An exposed tryptophan, lying just before the pair of cysteines that thioredoxin uses in redox chemistry, marks the site on this bacterial protein where a nanobody is modelled. All structures and binding effects described here are computed, and none has been measured.

Target thioredoxin: MAEQITDALFDAVVTKSTIPVLVDFWAPWCGPCRALGPTIDELAAEYEGRVRVVKMNVDENMATPAKFMVRSIPTIILFKNGEIVEQLSGAVPKETIAGILEAKALA

Starting nanobody: QVQLQESGGGLVQPGGSLRLSCAASGSLIAESNVGWYRQAPGKQREPVAISSVDGRTKYAEPVKGRFTISRDNAQNKVYLQMNSLKPEDTAVYYCWLINHILYLFSWGQGTQVTVSS

The predicted pose of the binder on its target:
């Protein structure tokens, strides 16, 4: 399962990561976020060691979404070398996310 | 378009009180989790208080017992009552809102609170 992270851990886990990091911004009350959850967990397993896939619960961690101008959930942001390389809004298909990982994280 | 406007900040002596107000338009606070975060000069943003749509509240440890978040659903406003203020409370305070129907975030421009003698 994908790791849960917090505002306090964001810098260490995401900004300073030596591999690309995919962050899923979600909340427990958000139906589309819960629907996306299994997809995020599958990607975490499939890309282990190559892309770190994590989740952030925005109800408890509001500073990071504000910093990166996250306007809606679910939102998925791909970070590489501490910078945003892709941002997706909504519960997108696994194939779309995987394609972005292959094209922008691992290329 | 959701807009949030904070007010009520200012300069206050240690031990004093302020009441911050956040007026929302374009989204109903009754359908939303709402809250406050703050940022002091040279520090990272930190949460202050959260009021969930189901009535629960949560406070950061440094402000527990001194700050109270509340809502006025009829006027679509959120408040932060700040008592027993300390110099460490000096920061820009931002309100935020997450609408549970639309899944949308909003936050305001912030209001400055300064606690010094």

Numbering is sequential along each chain and follows no antibody scheme. Every edit is in the nanobody, and the starting design is the first running best. Its CDR3 loop runs from target Trp29 along the target's Arg71 to Ile73 segment, while its framework meets the helical stretch carrying target Met62 and Ala66.

## Trial 1: positions 96 and 105

Changing Trp96 to Ile and Phe105 to Gly, both in CDR3, makes predicted binding much weaker. Trp96 originally rests on target Met62, while Phe105 lies among target Val58, Met62, Pro65, Val70, Arg71 and Ile73. The variant has no reliable placement, plausibly because both edits remove hydrophobic bulk.

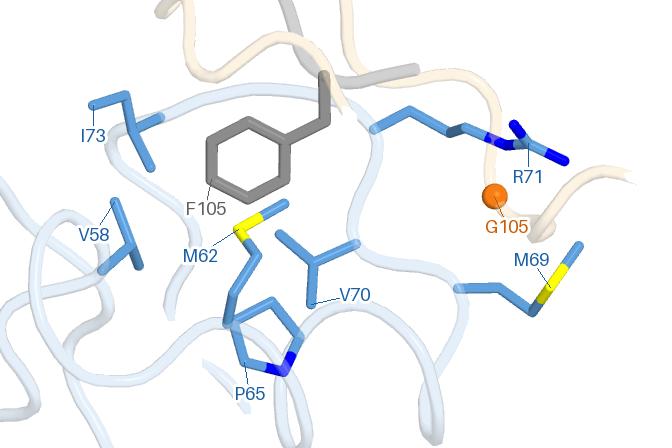
Phe105 to Gly, overlaid on the earlier pose near target Val58, Val70 and Ile73, with the old side chain gray, the new residue orange and the target blue. Only one of the repeated predictions is pictured each time, with dashes for its possible hydrogen bonds; only those that persist from model to model count as bonds in the text.

## Trial 2: positions 103 and 104

With Tyr103 to Gln and Leu104 to Tyr in CDR3, the design comes out behind in the prediction. Tyr103 had covered target Trp29, Cys30, Pro32 and Ile73, and Leu104 had met target Ser72. The new pose is uncertain, but polar glutamine seems ill suited to replace a ring on that nonpolar patch.

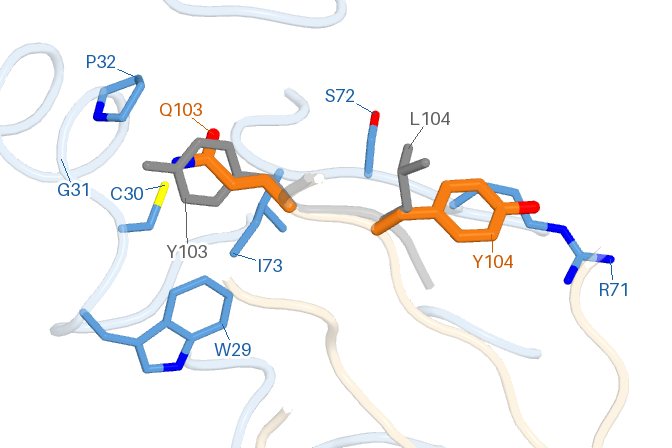
Tyr103 to Gln and Leu104 to Tyr, with target Trp29, Pro32 and Ser72.

## Trial 3: position 104

Leu104 to Gly is predicted to be roughly neutral. Packing against target Ser72 gives way to a glancing approach to Arg71 and Ser72, so the leucine side chain appears dispensable.

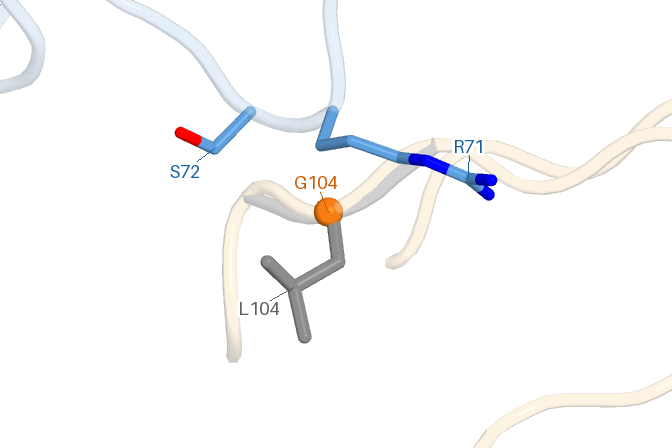
Leu104 to Gly, beside target Arg71 and Ser72.

## Trial 4: positions 99 and 105

Predicted binding is weaker after Asn99 to Asp and Phe105 to Trp in CDR3. Asn99 had only brushed target Trp29, whereas Phe105 had many neighbors. No dependable pose emerges, and either the added charge or the larger ring could be responsible.

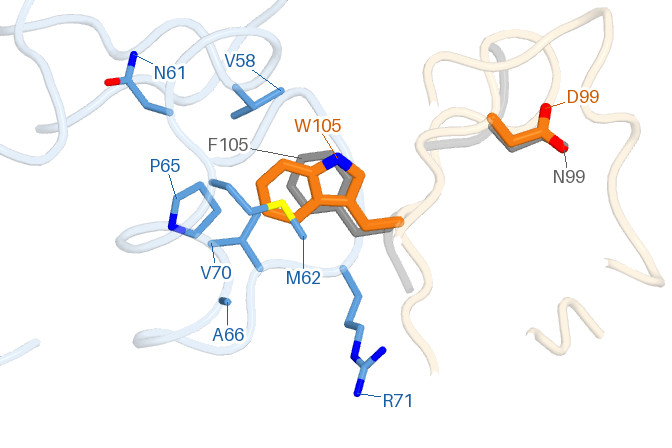
Phe105 to Trp and Asn99 to Asp, with target Val58, Met62 and Val70.

## Trial 5: positions 98 and 99

Ile98 to Ser with Asn99 to Asp, both in CDR3, is predicted to be deleterious. Ile98 had sat against target Trp29, Val58 and Met62, a greasy surface that serine would probably cover poorly. The variant's own contacts cannot be established.

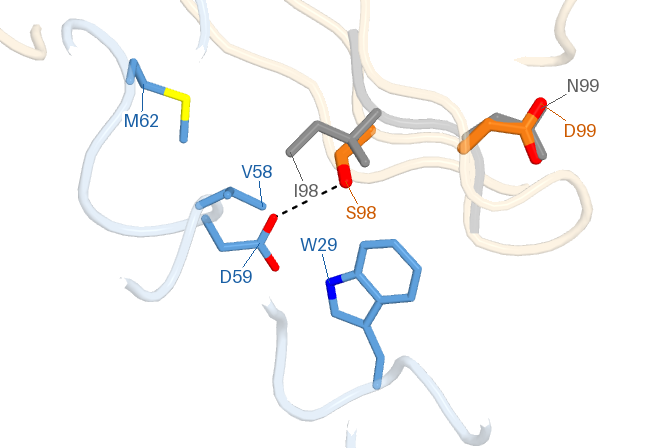
Ile98 to Ser and Asn99 to Asp, with target Trp29, Val58 and Met62.

## Trial 6: position 96

Trp96 to Phe comes out behind in the prediction and leaves the pose unsettled. The smaller ring may not reproduce tryptophan's packing on target Met62, or its support of the CDR3 base.

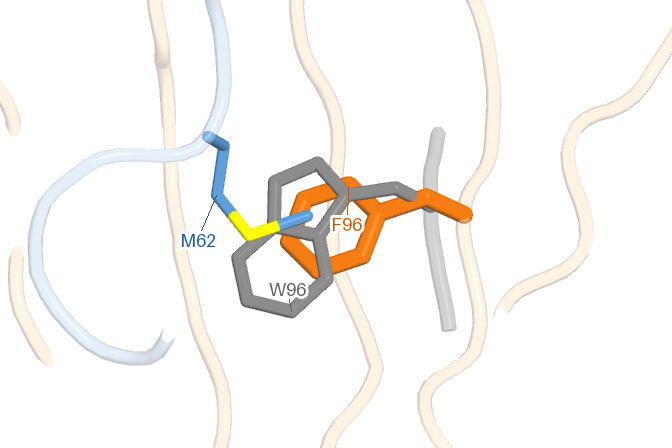
Trp96 to Phe, near target Met62.

## Trial 7: positions 33 and 96

Combining Asn33 to Tyr in CDR1 with Trp96 to Met weakens predicted binding. The edits replace a hydrogen-bond partner of target Asp59 and the ring on target Met62. Without a trustworthy pose, neither can be singled out.

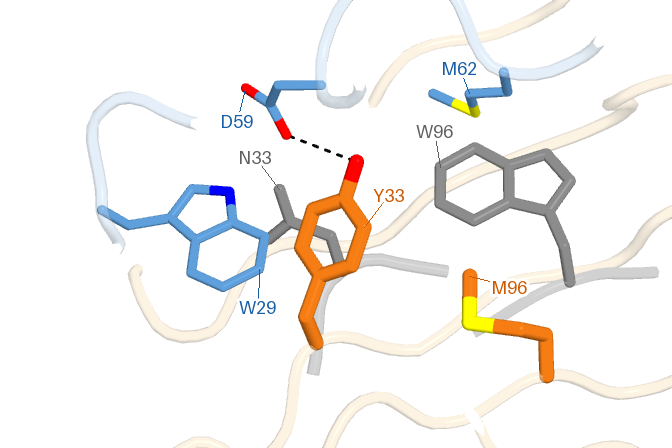
Asn33 to Tyr and Trp96 to Met, with target Trp29, Asp59 and Met62.

## Trial 8: position 58

Lys58 to Arg in CDR2 leaves predicted binding about the same. Both side chains are positive, and both merely graze target Glu60.

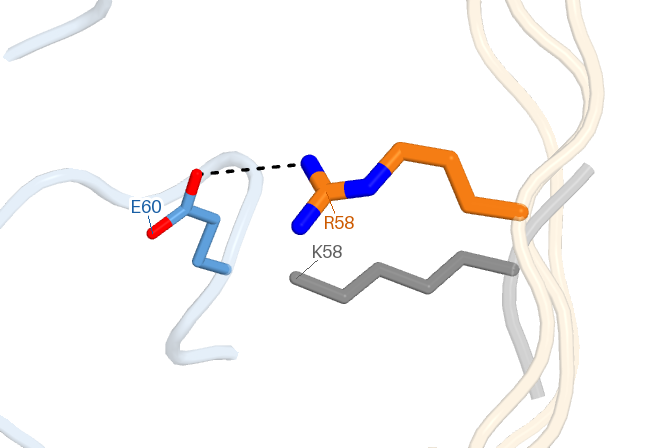
Lys58 to Arg, near target Glu60.

## Trial 9: positions 99 and 105

Asn99 to Gln together with Phe105 to Asn falls far behind in the prediction. The variant cannot be placed with confidence. Since Asn99 hardly meets the target, the likelier cause is a small polar amide in the hydrophobic site of Phe105.

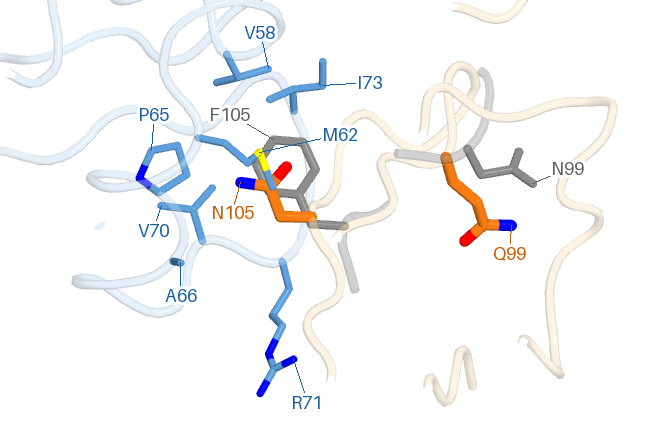
Phe105 to Asn and Asn99 to Gln, overlaid on the earlier pose near target Val58, Val70 and Ile73.

## Trial 10: positions 58 and 103

For Lys58 to Leu with Tyr103 to Asn, predicted binding is weaker and the pose is in doubt. Lys58 had made little contact, so losing the ring over target Trp29 and Pro32 may matter more.

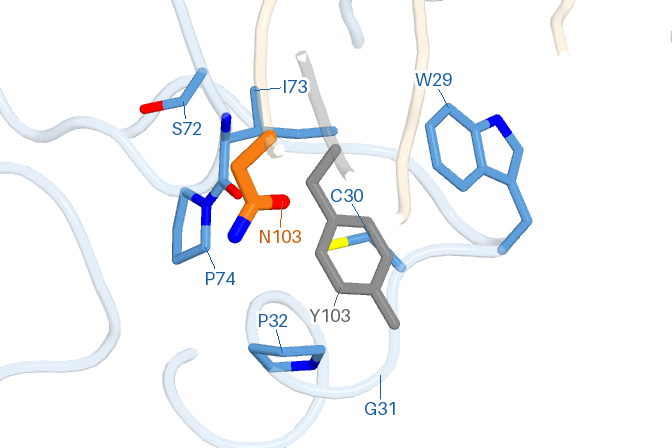
Tyr103 to Asn, overlaid on the earlier pose near target Trp29, Pro32 and Ile73.

## Trial 11: positions 104 and 105

Leu104 to Ile and Phe105 to Glu are together predicted to be strongly deleterious. No clear pose results. Position 104 tolerates even glycine, which points to the cost of placing a carboxylate among target Val58, Val70 and Ile73.

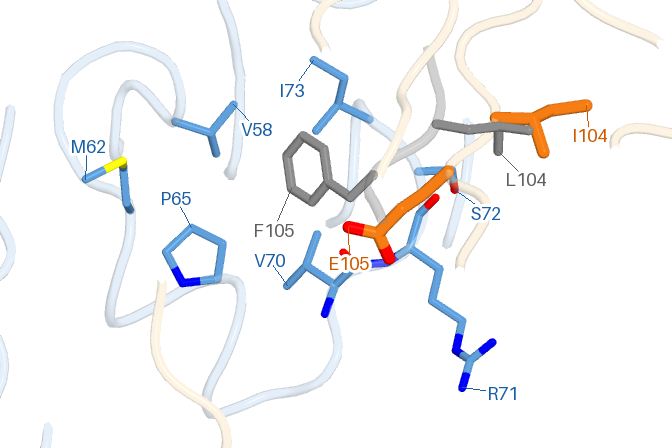
Phe105 to Glu and Leu104 to Ile, with target Val58, Val70, Ser72 and Ile73.

## Trial 12: positions 103 and 105

The pair Tyr103 to Phe and Phe105 to Tyr comes out behind in the prediction. Both original residues pack closely and form backbone hydrogen bonds, with target Ile73 and Arg71 respectively. The new arrangement is unresolved, and either removing one hydroxyl or burying the other could be costly.

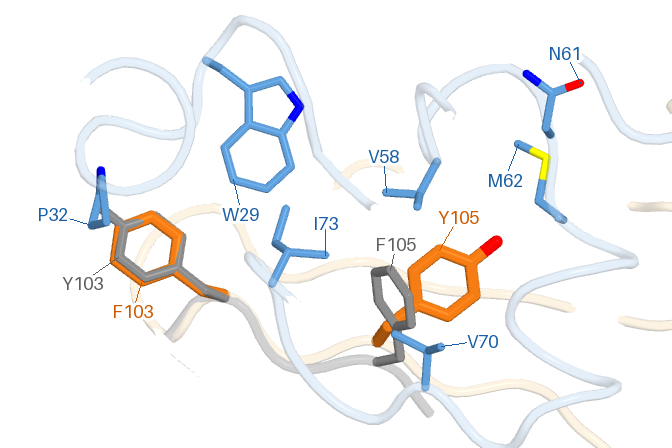
Tyr103 to Phe and Phe105 to Tyr, with target Trp29, Pro32, Val58 and Val70.

## Trial 13: position 99

Asn99 to Ser is predicted to be beneficial and enters the running best. Serine, like asparagine, only skims target Trp29. Elsewhere, target Met62 gains contact with nanobody Ile50 and loses it with Ile98. The contacts offer no direct explanation, though the loop may settle differently.

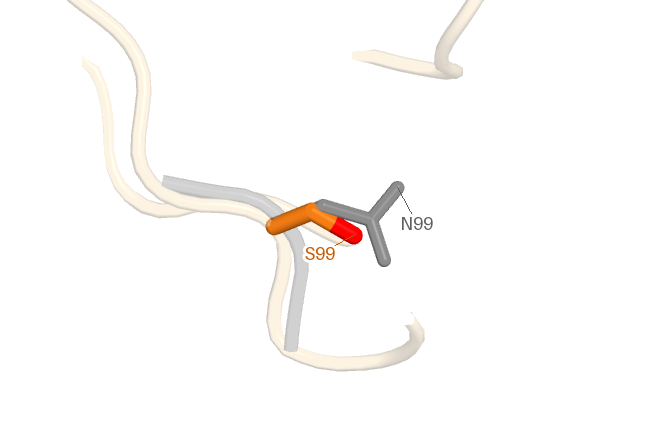
Asn99 to Ser, with no target residue close enough to be drawn.

## Trial 14: positions 52 and 104

Ser52 to Phe in CDR2, alongside Leu104 to Arg, makes predicted binding stronger, and both edits are carried forward. Phe52 packs against target Asp59, where serine had no lasting contact, while Arg104 only grazes target Arg71 and Ser72. Nanobody Phe105 gains target Val58 and loses Met62 and Pro65. The added ring is a plausible contributor, but its effect is not isolated.

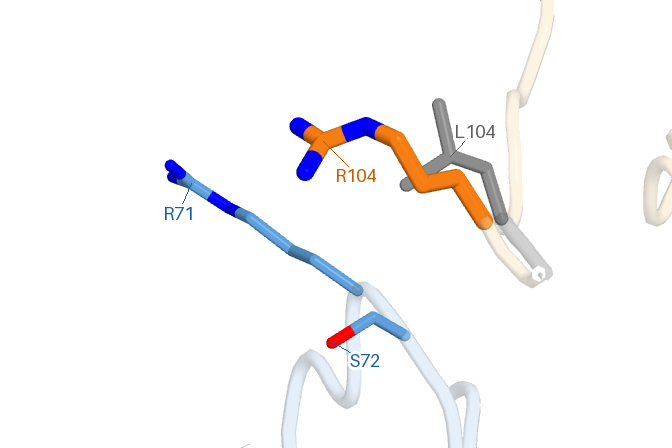
Leu104 to Arg, beside target Arg71 and Ser72.

## Trial 15: positions 98 and 104

With Ile98 to Leu and Arg104 to Glu, the design comes out far ahead in the prediction and becomes the running best. Leu98 keeps target Trp29 but gives up the contact that isoleucine now makes with target Ile73, and nanobody Phe52 reaches target Met62. Glu104 stays peripheral. Its negative charge may suit nearby target Arg71 better than another arginine does, although no salt bridge appears.

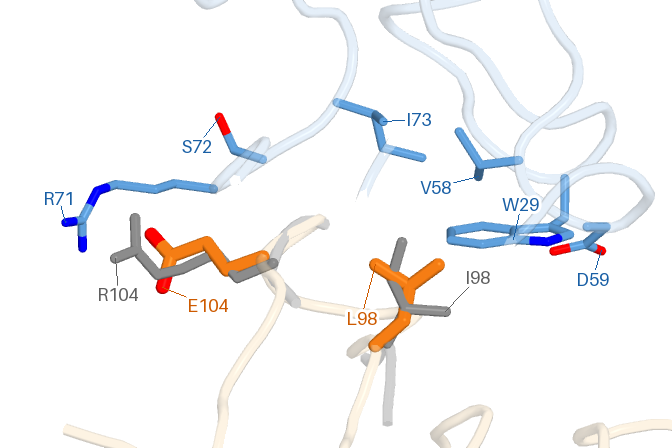
Ile98 to Leu and Arg104 to Glu, with target Trp29, Arg71 and Ile73.

## Trial 16: position 98

Changing Leu98 to Ile makes predicted binding much weaker. Isoleucine touches target Ile73 again as well as Trp29, and nanobody Phe105 regains target Pro65. However, framework Tyr37, Gln44 and Pro47 lose their packing on target Ala66, Lys67 and Ala63, respectively. This single edit shows that leucine matters here, perhaps because its branching lets the whole nanobody sit better.

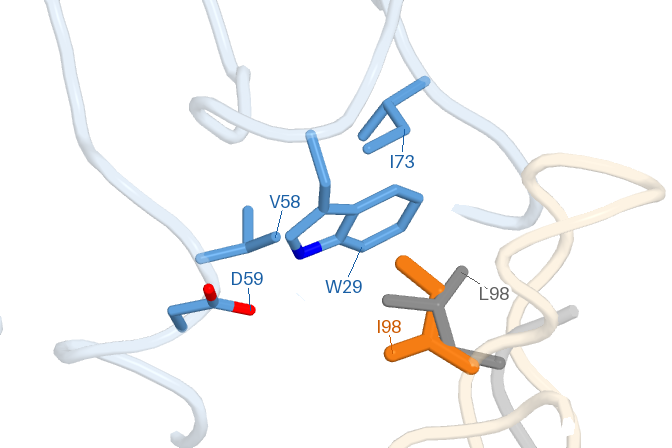
Leu98 to Ile, with target Trp29, Val58 and Ile73.

## Trial 17: positions 100 and 104

His100 to Val and Glu104 to Gly, both in CDR3, are jointly predicted to be strongly deleterious. Valine still meets target Trp29, and position 104 remains marginal. Nanobody Phe105 gains target Pro65, but Gln44, Pro47 and Phe52 lose target Lys67, Ala63 and Met62, respectively. Loss of the ring or the charge may shift the pose.

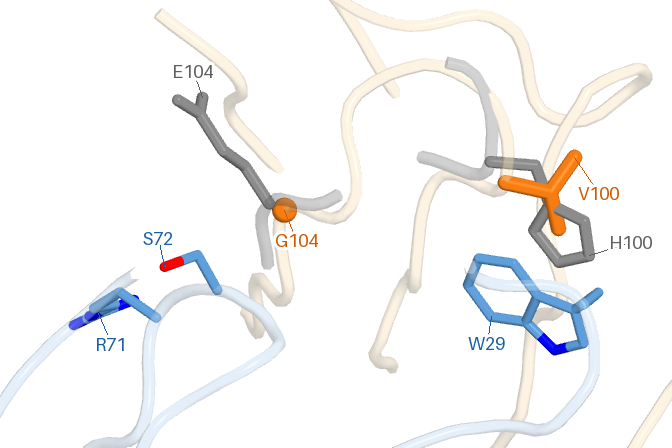
His100 to Val and Glu104 to Gly, with target Trp29, Arg71 and Ser72.

## Trial 18: positions 98 and 103

Leu98 to Glu with Tyr103 to Phe comes out far behind in the prediction. Phe103 keeps the tyrosine's contacts, though Phe105 loses target Ser72. Glu98 still packs on target Trp29, and both it and His100 gain hydrogen bonds to that residue. However, Glu98 lies close to target Asp59, and repulsion between the acids may outweigh those bonds.

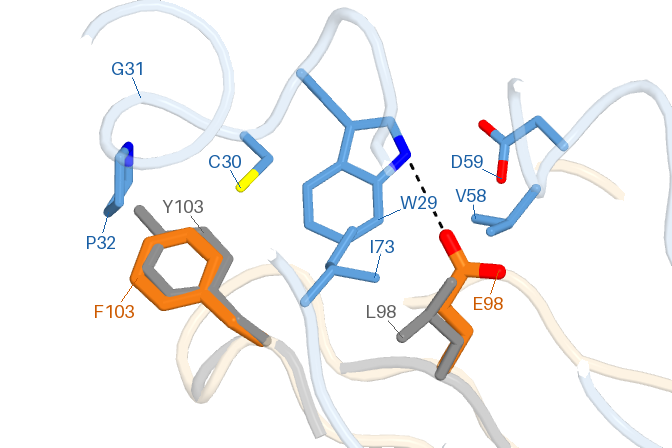
Leu98 to Glu and Tyr103 to Phe, with target Trp29, Pro32 and Asp59.

## Trial 19: positions 33 and 104

After Asn33 to Ala and Glu104 to Gln, predicted binding is much weaker. Alanine cannot keep the hydrogen bond to target Asp59, and Gln104 stays at the fringe without its charge. Framework Tyr37 also loses its hydrogen bond and packing with target Met62, and Gln44 leaves target Lys67. Either edit could contribute.

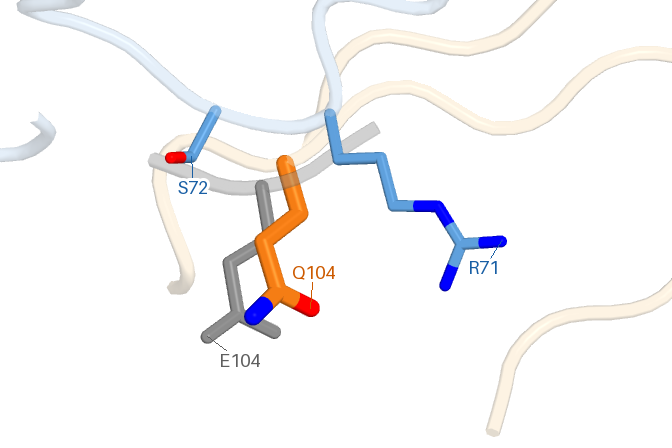
Glu104 to Gln, beside target Arg71 and Ser72.

## What the target wants from a binder

The best design overall comes from trial 15 and carries Phe52, Leu98, Ser99 and Glu104. It comes out far ahead of the start in the prediction, with a confidently modelled interface.

Final nanobody: QVQLQESGGGLVQPGGSLRLSCAASGSLIAESNVGWYRQAPGKQREPVAISFVDGRTKYAEPVKGRFTISRDNAQNKVYLQMNSLKPEDTAVYYCWLLSHILYEFSWGQGTQVTVSS

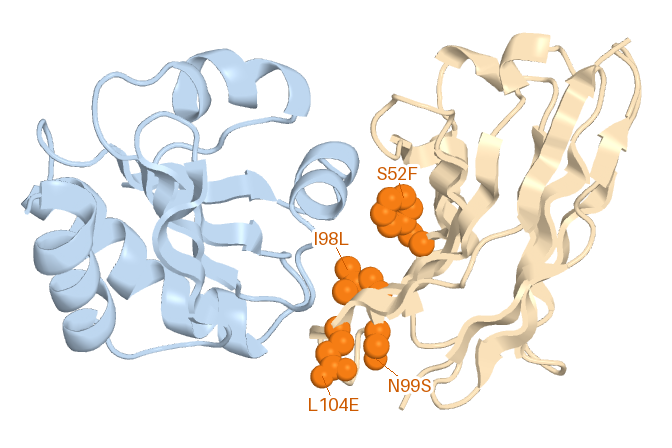
The whole final complex, with the target pale blue, the nanobody pale orange and the side chains that differ from the start as orange spheres.

The predictions favor aromatic residues at nanobody positions 103 and 105, with backbones hydrogen-bonded to target Ile73 and Arg71. Tyr103 covers target Trp29 and Pro32, while Phe105 occupies the hydrophobic site around target Val58 and Val70. Target Trp29 is also met by His100 and Leu98, where leucine is clearly preferred to isoleucine. Serine is favored over asparagine at 99, and tryptophan over phenylalanine at 96 in the starting design.

Beyond CDR3, the favored design pairs Asn33 with target Asp59 and forms a salt bridge from Arg56 to target Glu60. Its Tyr37, Pro47, Ile50 and Phe52 gather around target Met62. Glu104 accompanies the best prediction, although its own contribution is never isolated.

The predictions argue against small, polar or charged replacements for Phe105, amides at 103, and an acid at 98 near target Asp59. They also disfavor CDR3 edits that loosen the framework's contact with the target helix, even when the edited residue gains a contact of its own.